# Shaping a minibinder for a Streptomyces regulator

Our target is a predicted transcriptional regulator from Streptomyces, or possibly one domain of it. The site spans a helical surface and a pair of strands joined by a loop.

Here is the target: MNARRSRSPGGLEREVIACLAAAGDPRTASEVQAELGDGLAYNTVLTALSRLYVKGVLQRSPRGRAFAYRLAGGGAVDAEAAVTAHRMRMLLEAGKDRTSVLARFVGSLDEETEILLRALLDESERQDKP

And here is our starting minibinder, 77 residues long: SMSDAEKAKEFLALIEVLWDLWDKYGDSMSPEVREALENLQAETIEKIFKLAEQAKESGEDDDPELAAMLAEFYAQQ

Predicted complex (target, then binder):
Amino acid sequence: MNARRSRSPGGLEREVIACLAAAGDPRTASEVQAELGDGLAYNTVLTALSRLYVKGVLQRSPRGRAFAYRLAGGGAVDAEAAVTAHRMRMLLEAGKDRTSVLARFVGSLDEETEILLRALLDESERQDKP
Amino acid sequence: SMSDAEKAKEFLALIEVLWDLWDKYGDSMSPEVREALENLQAETIEKIFKLAEQAKESGEDDDPELAAMLAEFYAQQ
């Protein structure tokens, strides 16, 4: 076993995002591995980078024959929002009763957030209409 | 033609080979070869995630062999 036995979902992804935000320029998987340390296996770091890339949190560009990664949104605030949104989706997918979880979440919102959520959902329906 | 689930399983098999090569020889590779192998690993992992998502969208995600291979892939993280 080459790395810690387990890491919470999104914990490594949050650290990767923080690393890239602090760097300010694109980094390869090896450079991110070196920066994070902690005995992280290369394949663990590369998989986290690739997952974030597929989800649109990161962009990548060629650097020699490899890829260098950077934040897609251009800043740590956008990256933090993307990480948080991803974690929320993961929690919903991990739960057995998505409807109950969503009901409790919506019921906990203050009025300002509820209004924002309605506006966002209305916009999403417009883009998804056949 | 191969389904998205069957393609995903082939890339899951490929990434295991690529990680073994990396673990055994990565530190002794030239920078150029090391970079090329990094690129190939990244592309392979990207395809795994995309094909697994596509298989879920098409109802192929109940393939027990694919589920087992994905669980093992994620456990190596």

All the structures and binding outcomes we discuss are computed, and none is measured. Each mutant changes only the binder, and is built from and compared with the best design so far, the incumbent.

## 1. W19F+N39Q

We begin with W19F in the binder's first helix and N39Q in its second. The starting design cannot be placed reliably, so the old contacts are unknown. The modelled interface improves greatly, making this mutant our incumbent. F19 rests against target N43, and Q39 against target F67. Perhaps the smaller ring and longer amide fit better, but we cannot divide the credit.

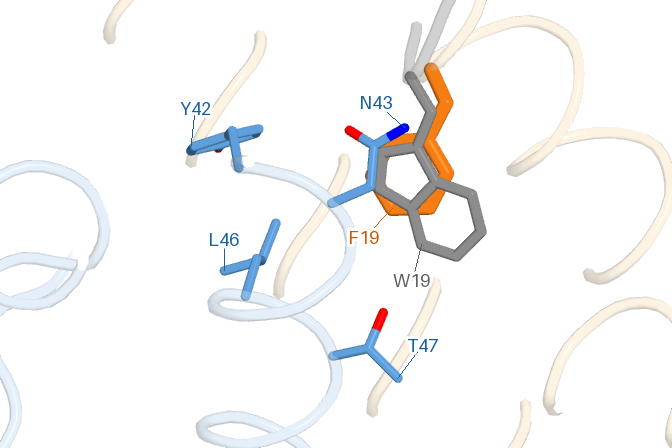
W19F appears with the old side chain in gray, the new in orange, and target Y42, N43, L46 and T47 in blue. Dashes in these pictures mark polar contacts in a single prediction; only those that persist from model to model count as bonds in the text.

## 2. E46Q+Q76D

Binder E46 touches target V54 and forms a salt bridge with target R60, while Q76, in the third helix, grazes target T44. The pair of mutations is predicted to be very damaging. Q46 meets target Y53 and V54 and hydrogen-bonds to R60, and D76 makes a backbone hydrogen bond to target T44. These probably fail to replace the lost charge pairing.

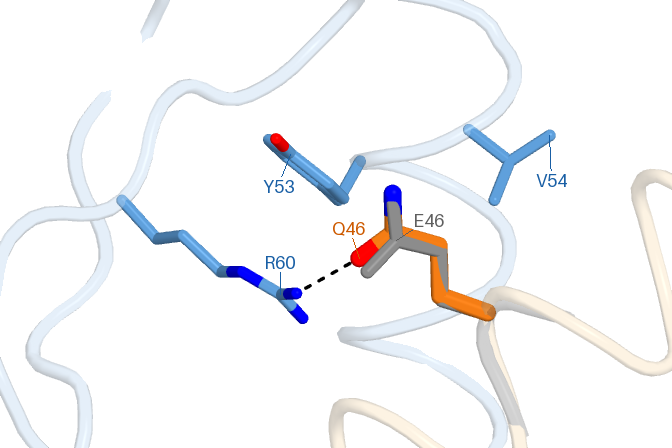
E46Q is shown with target Y53, V54 and R60.

## 3. E43H+K50N

Along the second helix, E43 lies against target F67 and K50 against target V54. By the model, this mutant is far less likely to bind. H43 keeps F67 and hydrogen-bonds to target R60, but N50 only brushes target V54, H86 and M90. Lysine's long hydrocarbon stem may cover the valine better.

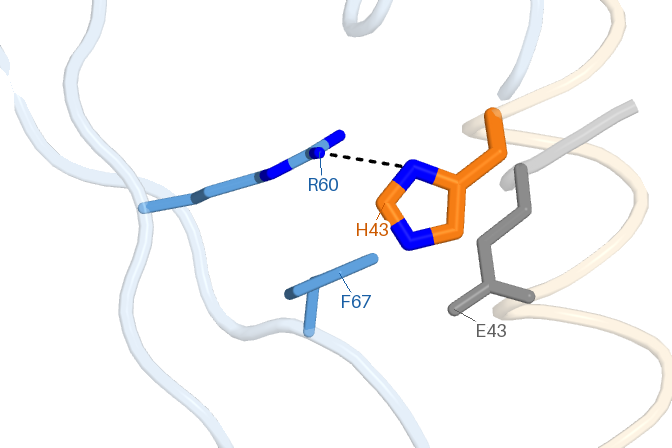
E43H sits beside target R60 and F67.

## 4. F19D+A36I+E57R

Here F19 contacts target N43, A36 skims target R65, and E57 touches target A94. The modelled interface deteriorates sharply, leaving no dependable placement. Swapping an aromatic ring for a small, water-loving acid is a plausible cause, though the other mutations may contribute.

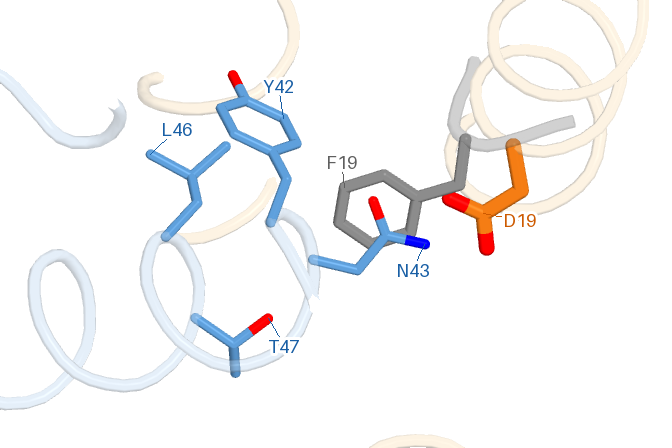
F19D is overlaid on the incumbent's pose, near target Y42, N43, L46 and T47.

## 5. F19R+E38K

Now we put positive charges at F19, which touches target N43, and E38, which touches target A66. The prediction is severe damage, with no trustworthy arrangement of the chains. Position 19 may dislike either charge, or the reversal at 38 may be unwelcome near the target's arginine-rich strands and loop.

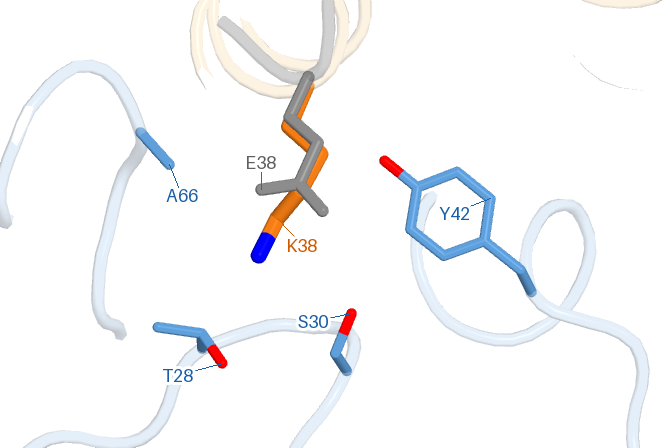
E38K is laid onto the incumbent's pose, with target S30, Y42 and A66.

## 6. W22L+Q41D

Both original residues meet target Y42: W22 leans on it from the first helix, while Q41 hydrogen-bonds to it and also touches target L46. Binding becomes much less likely in the model, which cannot settle on a pose. The smaller replacements may leave that tyrosine poorly covered.

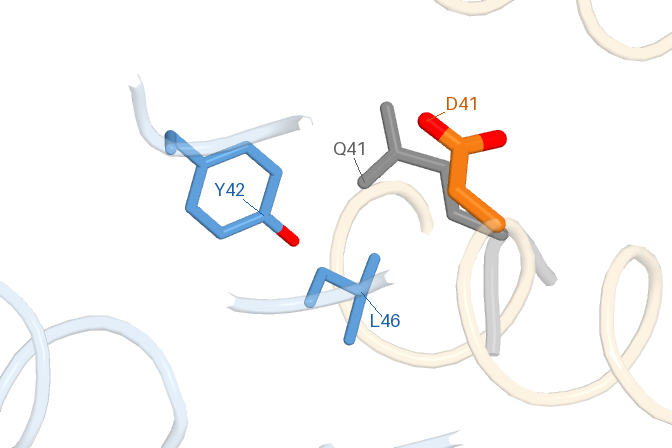
Q41D is superimposed on the incumbent's pose, beside target Y42 and L46.

## 7. F19T+A42L+Y74Q

This mutant alters every helix, at F19 against target N43, A42 against target F67, and Y74, which just reaches target R51. It is predicted to be highly damaging, and its placement is uncertain. Leucine may crowd a space that suits alanine, and the ring at 19 is gone again.

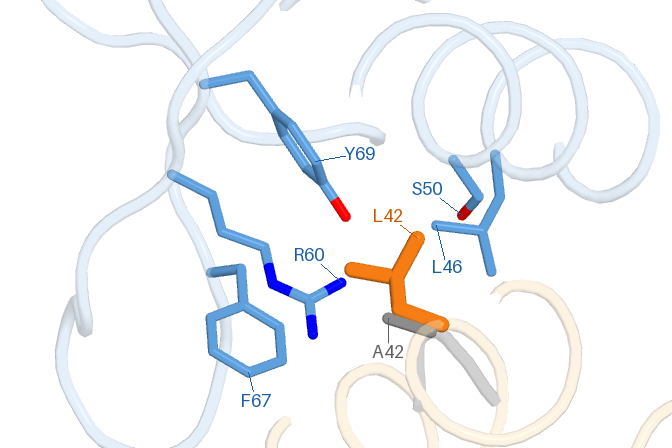
A42L is set into the incumbent's pose, among target L46, S50, R60, F67 and Y69.

## 8. S28K+A52L+Q76E

Binder S28 and A52 have no lasting target contact, and Q76 only grazes target T44. The combination is predicted to be advantageous, so we carry it forward. K28 and L52 stay off the interface, and E76 brushes target N43. Elsewhere, F19 gains contact with target L46, Y74 hydrogen-bonds to target R51, and Q77 to the backbone of target T44. The benefit may be indirect, through a shift in seating.

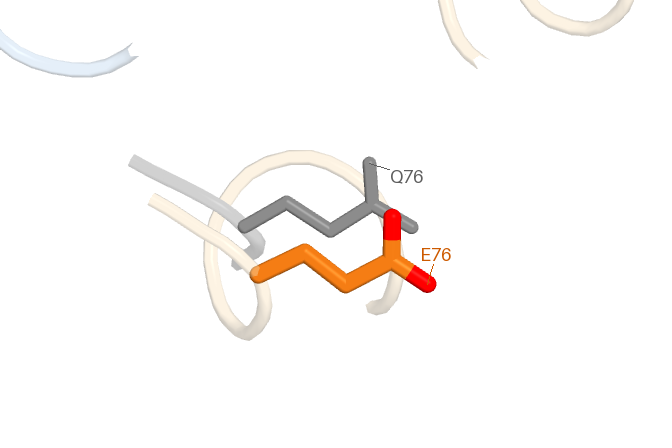
Q76E is shown with no target residue close enough to draw.

## 9. E35R+A42D+F49K

Binder E35 lies along target R65 and A66, hydrogen-bonding to the R65 backbone. A42 meets target F67, and F49 covers target T47, R51 and V54. With these replaced, the modelled interface deteriorates badly and no reliable pose remains. Burying charges at 42 and 49 is probably costly, and R35 may repel the loop's arginine.

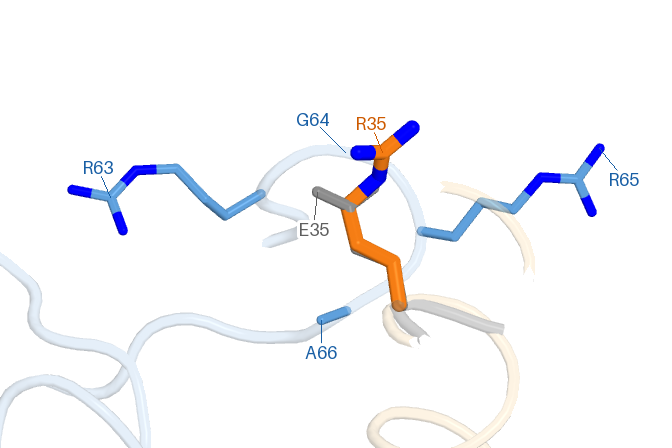
E35R is overlaid on the incumbent's pose, by target R63, G64, R65 and A66.

## 10. W22L+E35L+E38N

In the incumbent, W22 touches target Y42, E35 holds the target R65 backbone, and E38 touches target A66. The model finds this mutant far less likely to bind and cannot place it convincingly. Leucine's side chain cannot hydrogen-bond, which may matter at 35, but we also lose tryptophan's broad surface and some negative charge.

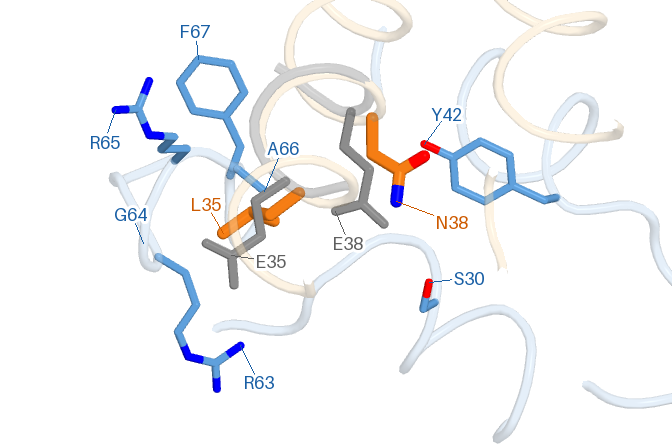
E35L+E38N is laid onto the incumbent's pose, near target Y42, R65, A66 and F67.

## 11. V17P+D20S+A55V

V17 and D20 belong to the binder's first helix and A55 to its second, and none consistently touches the target. The modelled interface improves, and this mutant becomes the incumbent. The new residues also lack steady contacts, and binder Q77 loses its bond to the target T44 backbone. The contacts do not explain the gain, and proline ordinarily disturbs a helix.

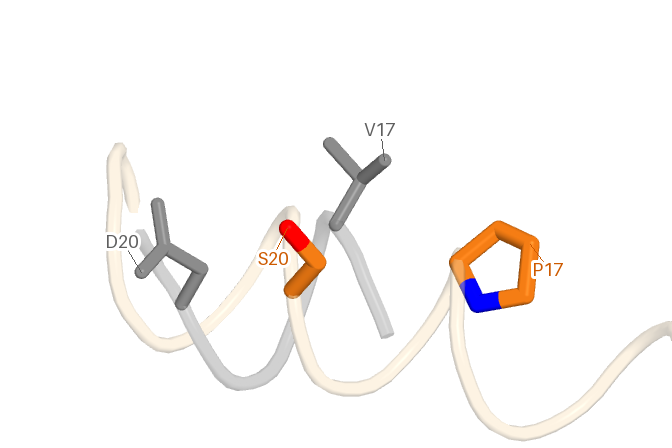
V17P+D20S is shown with no target residue within drawing range.

## 12. E38F+A42F+K50G

Binder E38, A42 and K50 rest against target A66, F67 and V54, respectively. These mutations are predicted to be strongly damaging, and the resulting pose is unreliable. A ring at 42 may be too bulky, while glycine removes a contacting side chain and could loosen the helix.

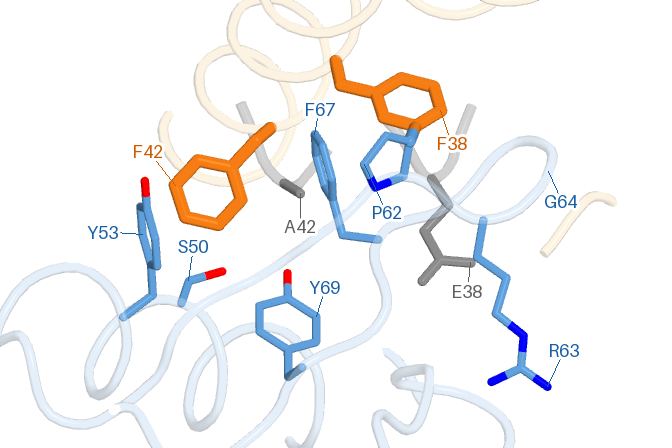
E38F+A42F appears with target residues including S50, Y53, F67 and Y69.

## 13. E46D+E57R+F73Y

Binder E46 touches target Y53 and pairs with R60, E57 sits near the like-charged target E93, and F73 meets target T47. By the model, binding is far less likely. Yet D46 keeps the salt bridge, R57 forms one with E93, and Y73 hydrogen-bonds to T47. R57 also approaches the positive target R89, and aspartate's shorter reach may impose strain, but the contacts give no clear explanation.

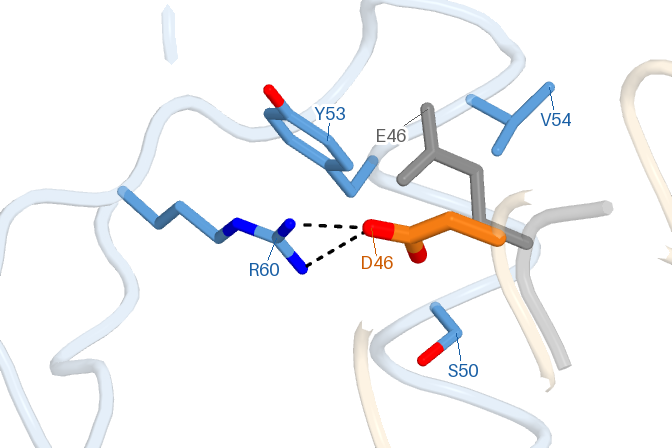
E46D is shown with target S50, Y53, V54 and R60.

## 14. E38D+F49W+E57R

Going in, E38 touches target A66, F49 spans target T47, S50, R51 and V54, and E57 neighbours target E93. The modelled interface deteriorates, though less drastically than in the previous mutant. D38 hydrogen-bonds to target Y42 and the F67 backbone, W49 keeps the same partners, and R57 pairs with E93. However, binder F19 loses target L46, so perhaps the larger ring shifts the binder.

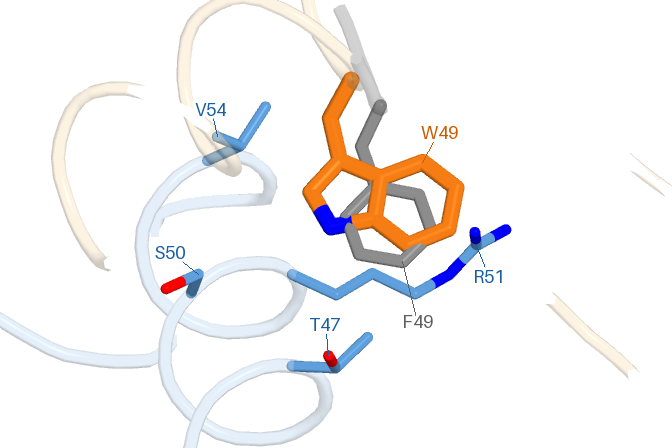
F49W faces target T47, S50, R51 and V54.

## 15. K50I+E57G+F73I

Here we replace K50 against target V54, E57 near target E93, and F73 against target T47. The predicted damage is large. Both isoleucines keep those partners and G57 makes no steady contact, but binder Q77 loses its hydrogen bond and packing with T47. Removing the ring at 73 may unsettle the binder's tail.

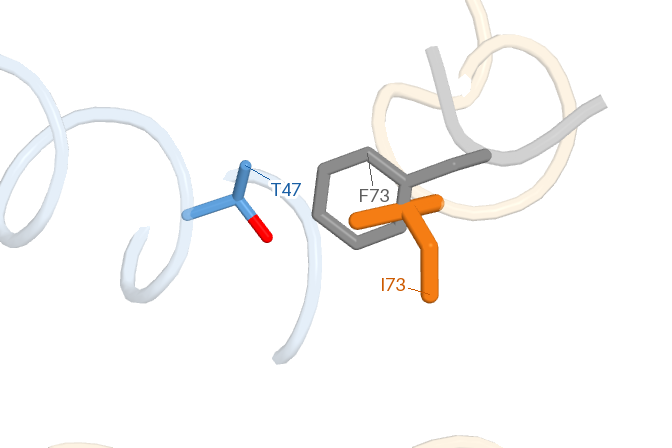
F73I appears beside target T47, with the old binder laid onto the new pose.

## 16. Q39N+E53N+E57I

Binder Q39 lies against target R65 and F67, E53 hydrogen-bonds to target H86 and touches M90, and E57 is near target E93. This mutant is much less likely to bind, according to the model. N39 retains only F67, N53 only M90, and I57 touches E93. Binder F19 and E38 also lose target L46 and A66, respectively. The asparagines may simply be too short.

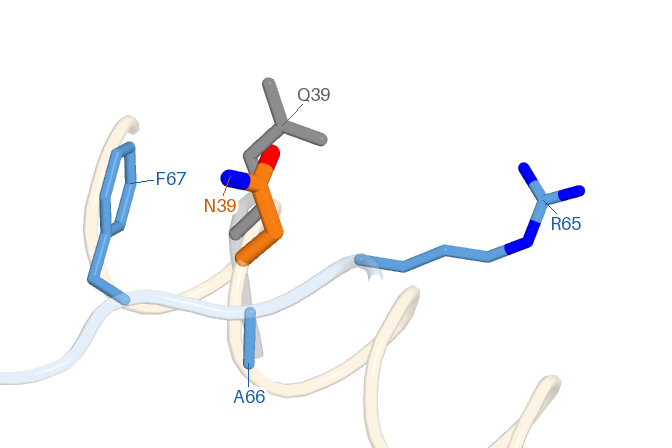
Q39N is shown with target R65, A66 and F67.

## 17. F49W+F73T+Q77H

These binder positions converge on target T47: F49 covers it along with target S50, R51 and V54, F73 leans on it, and Q77 hydrogen-bonds to it. The modelled interface deteriorates greatly, and no credible pose emerges. Reshaping the whole cluster probably spoils the fit, though we cannot single out a mutation.

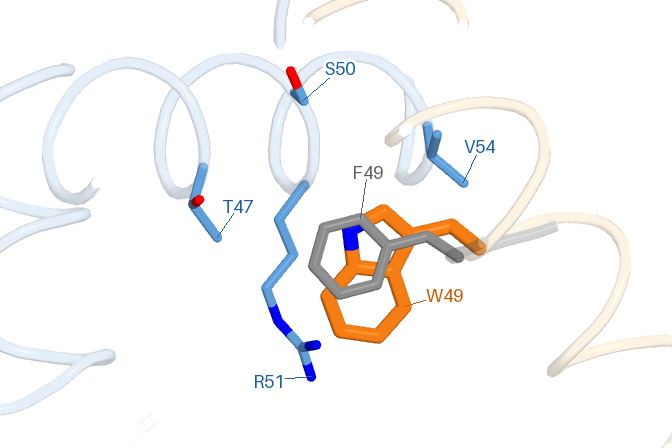
F49W is overlaid on the incumbent's pose, with target T47, S50, R51 and V54.

## What this target wants

The best design overall is mutant 11, which combines W19F+N39Q, S28K+A52L+Q76E and V17P+D20S+A55V. Its interface is confidently predicted, and by the model it is far more likely to bind than the start.

Here is its sequence: SMSDAEKAKEFLALIEPLFSLWDKYGDKMSPEVREALEQLQAETIEKIFKLLEQVKESGEDDDPELAAMLAEFYAEQ

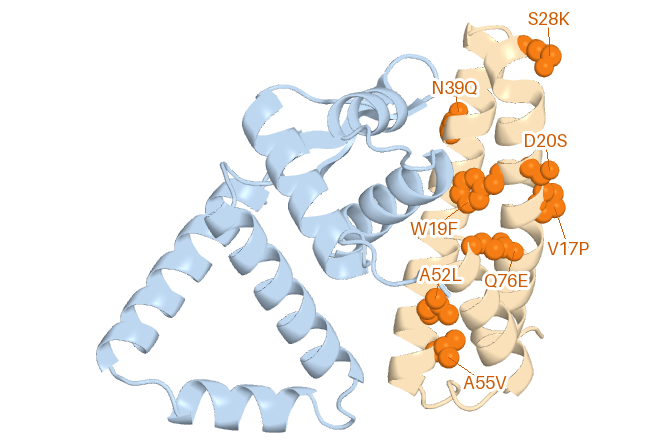
The final complex shows the target in pale blue and the binder in pale orange, with side chains that differ from the start as orange spheres.

So what do the predictions favor? The binder's second helix carries most of the interface. Toward the target's strands and loop, they favor E35 reaching the R65 backbone, E38 against A66, and Q39, E43 and a small A42 around F67. Further along, they favor a long acid at 46 for target R60, hydrophobic I45 and F49 across the target helix, K50 over target V54, and E53 bonded to target H86.

The other helices supply flanking support: aromatic F19 and W22 around target Y42, and F73, helped by the terminal amide side chain of Q77, at target T47.

The predictions argue against polar or charged residues at 19, bulk or charge at 42, replacing the phenylalanine at 49, and shortening the polar side chains that reach the target. Because every mutant combines mutations, these preferences remain inferences. Changes away from the interface can accompany predicted gains, while extra hydrogen bonds or salt bridges guarantee nothing, so avoid adding them at the expense of the existing fit.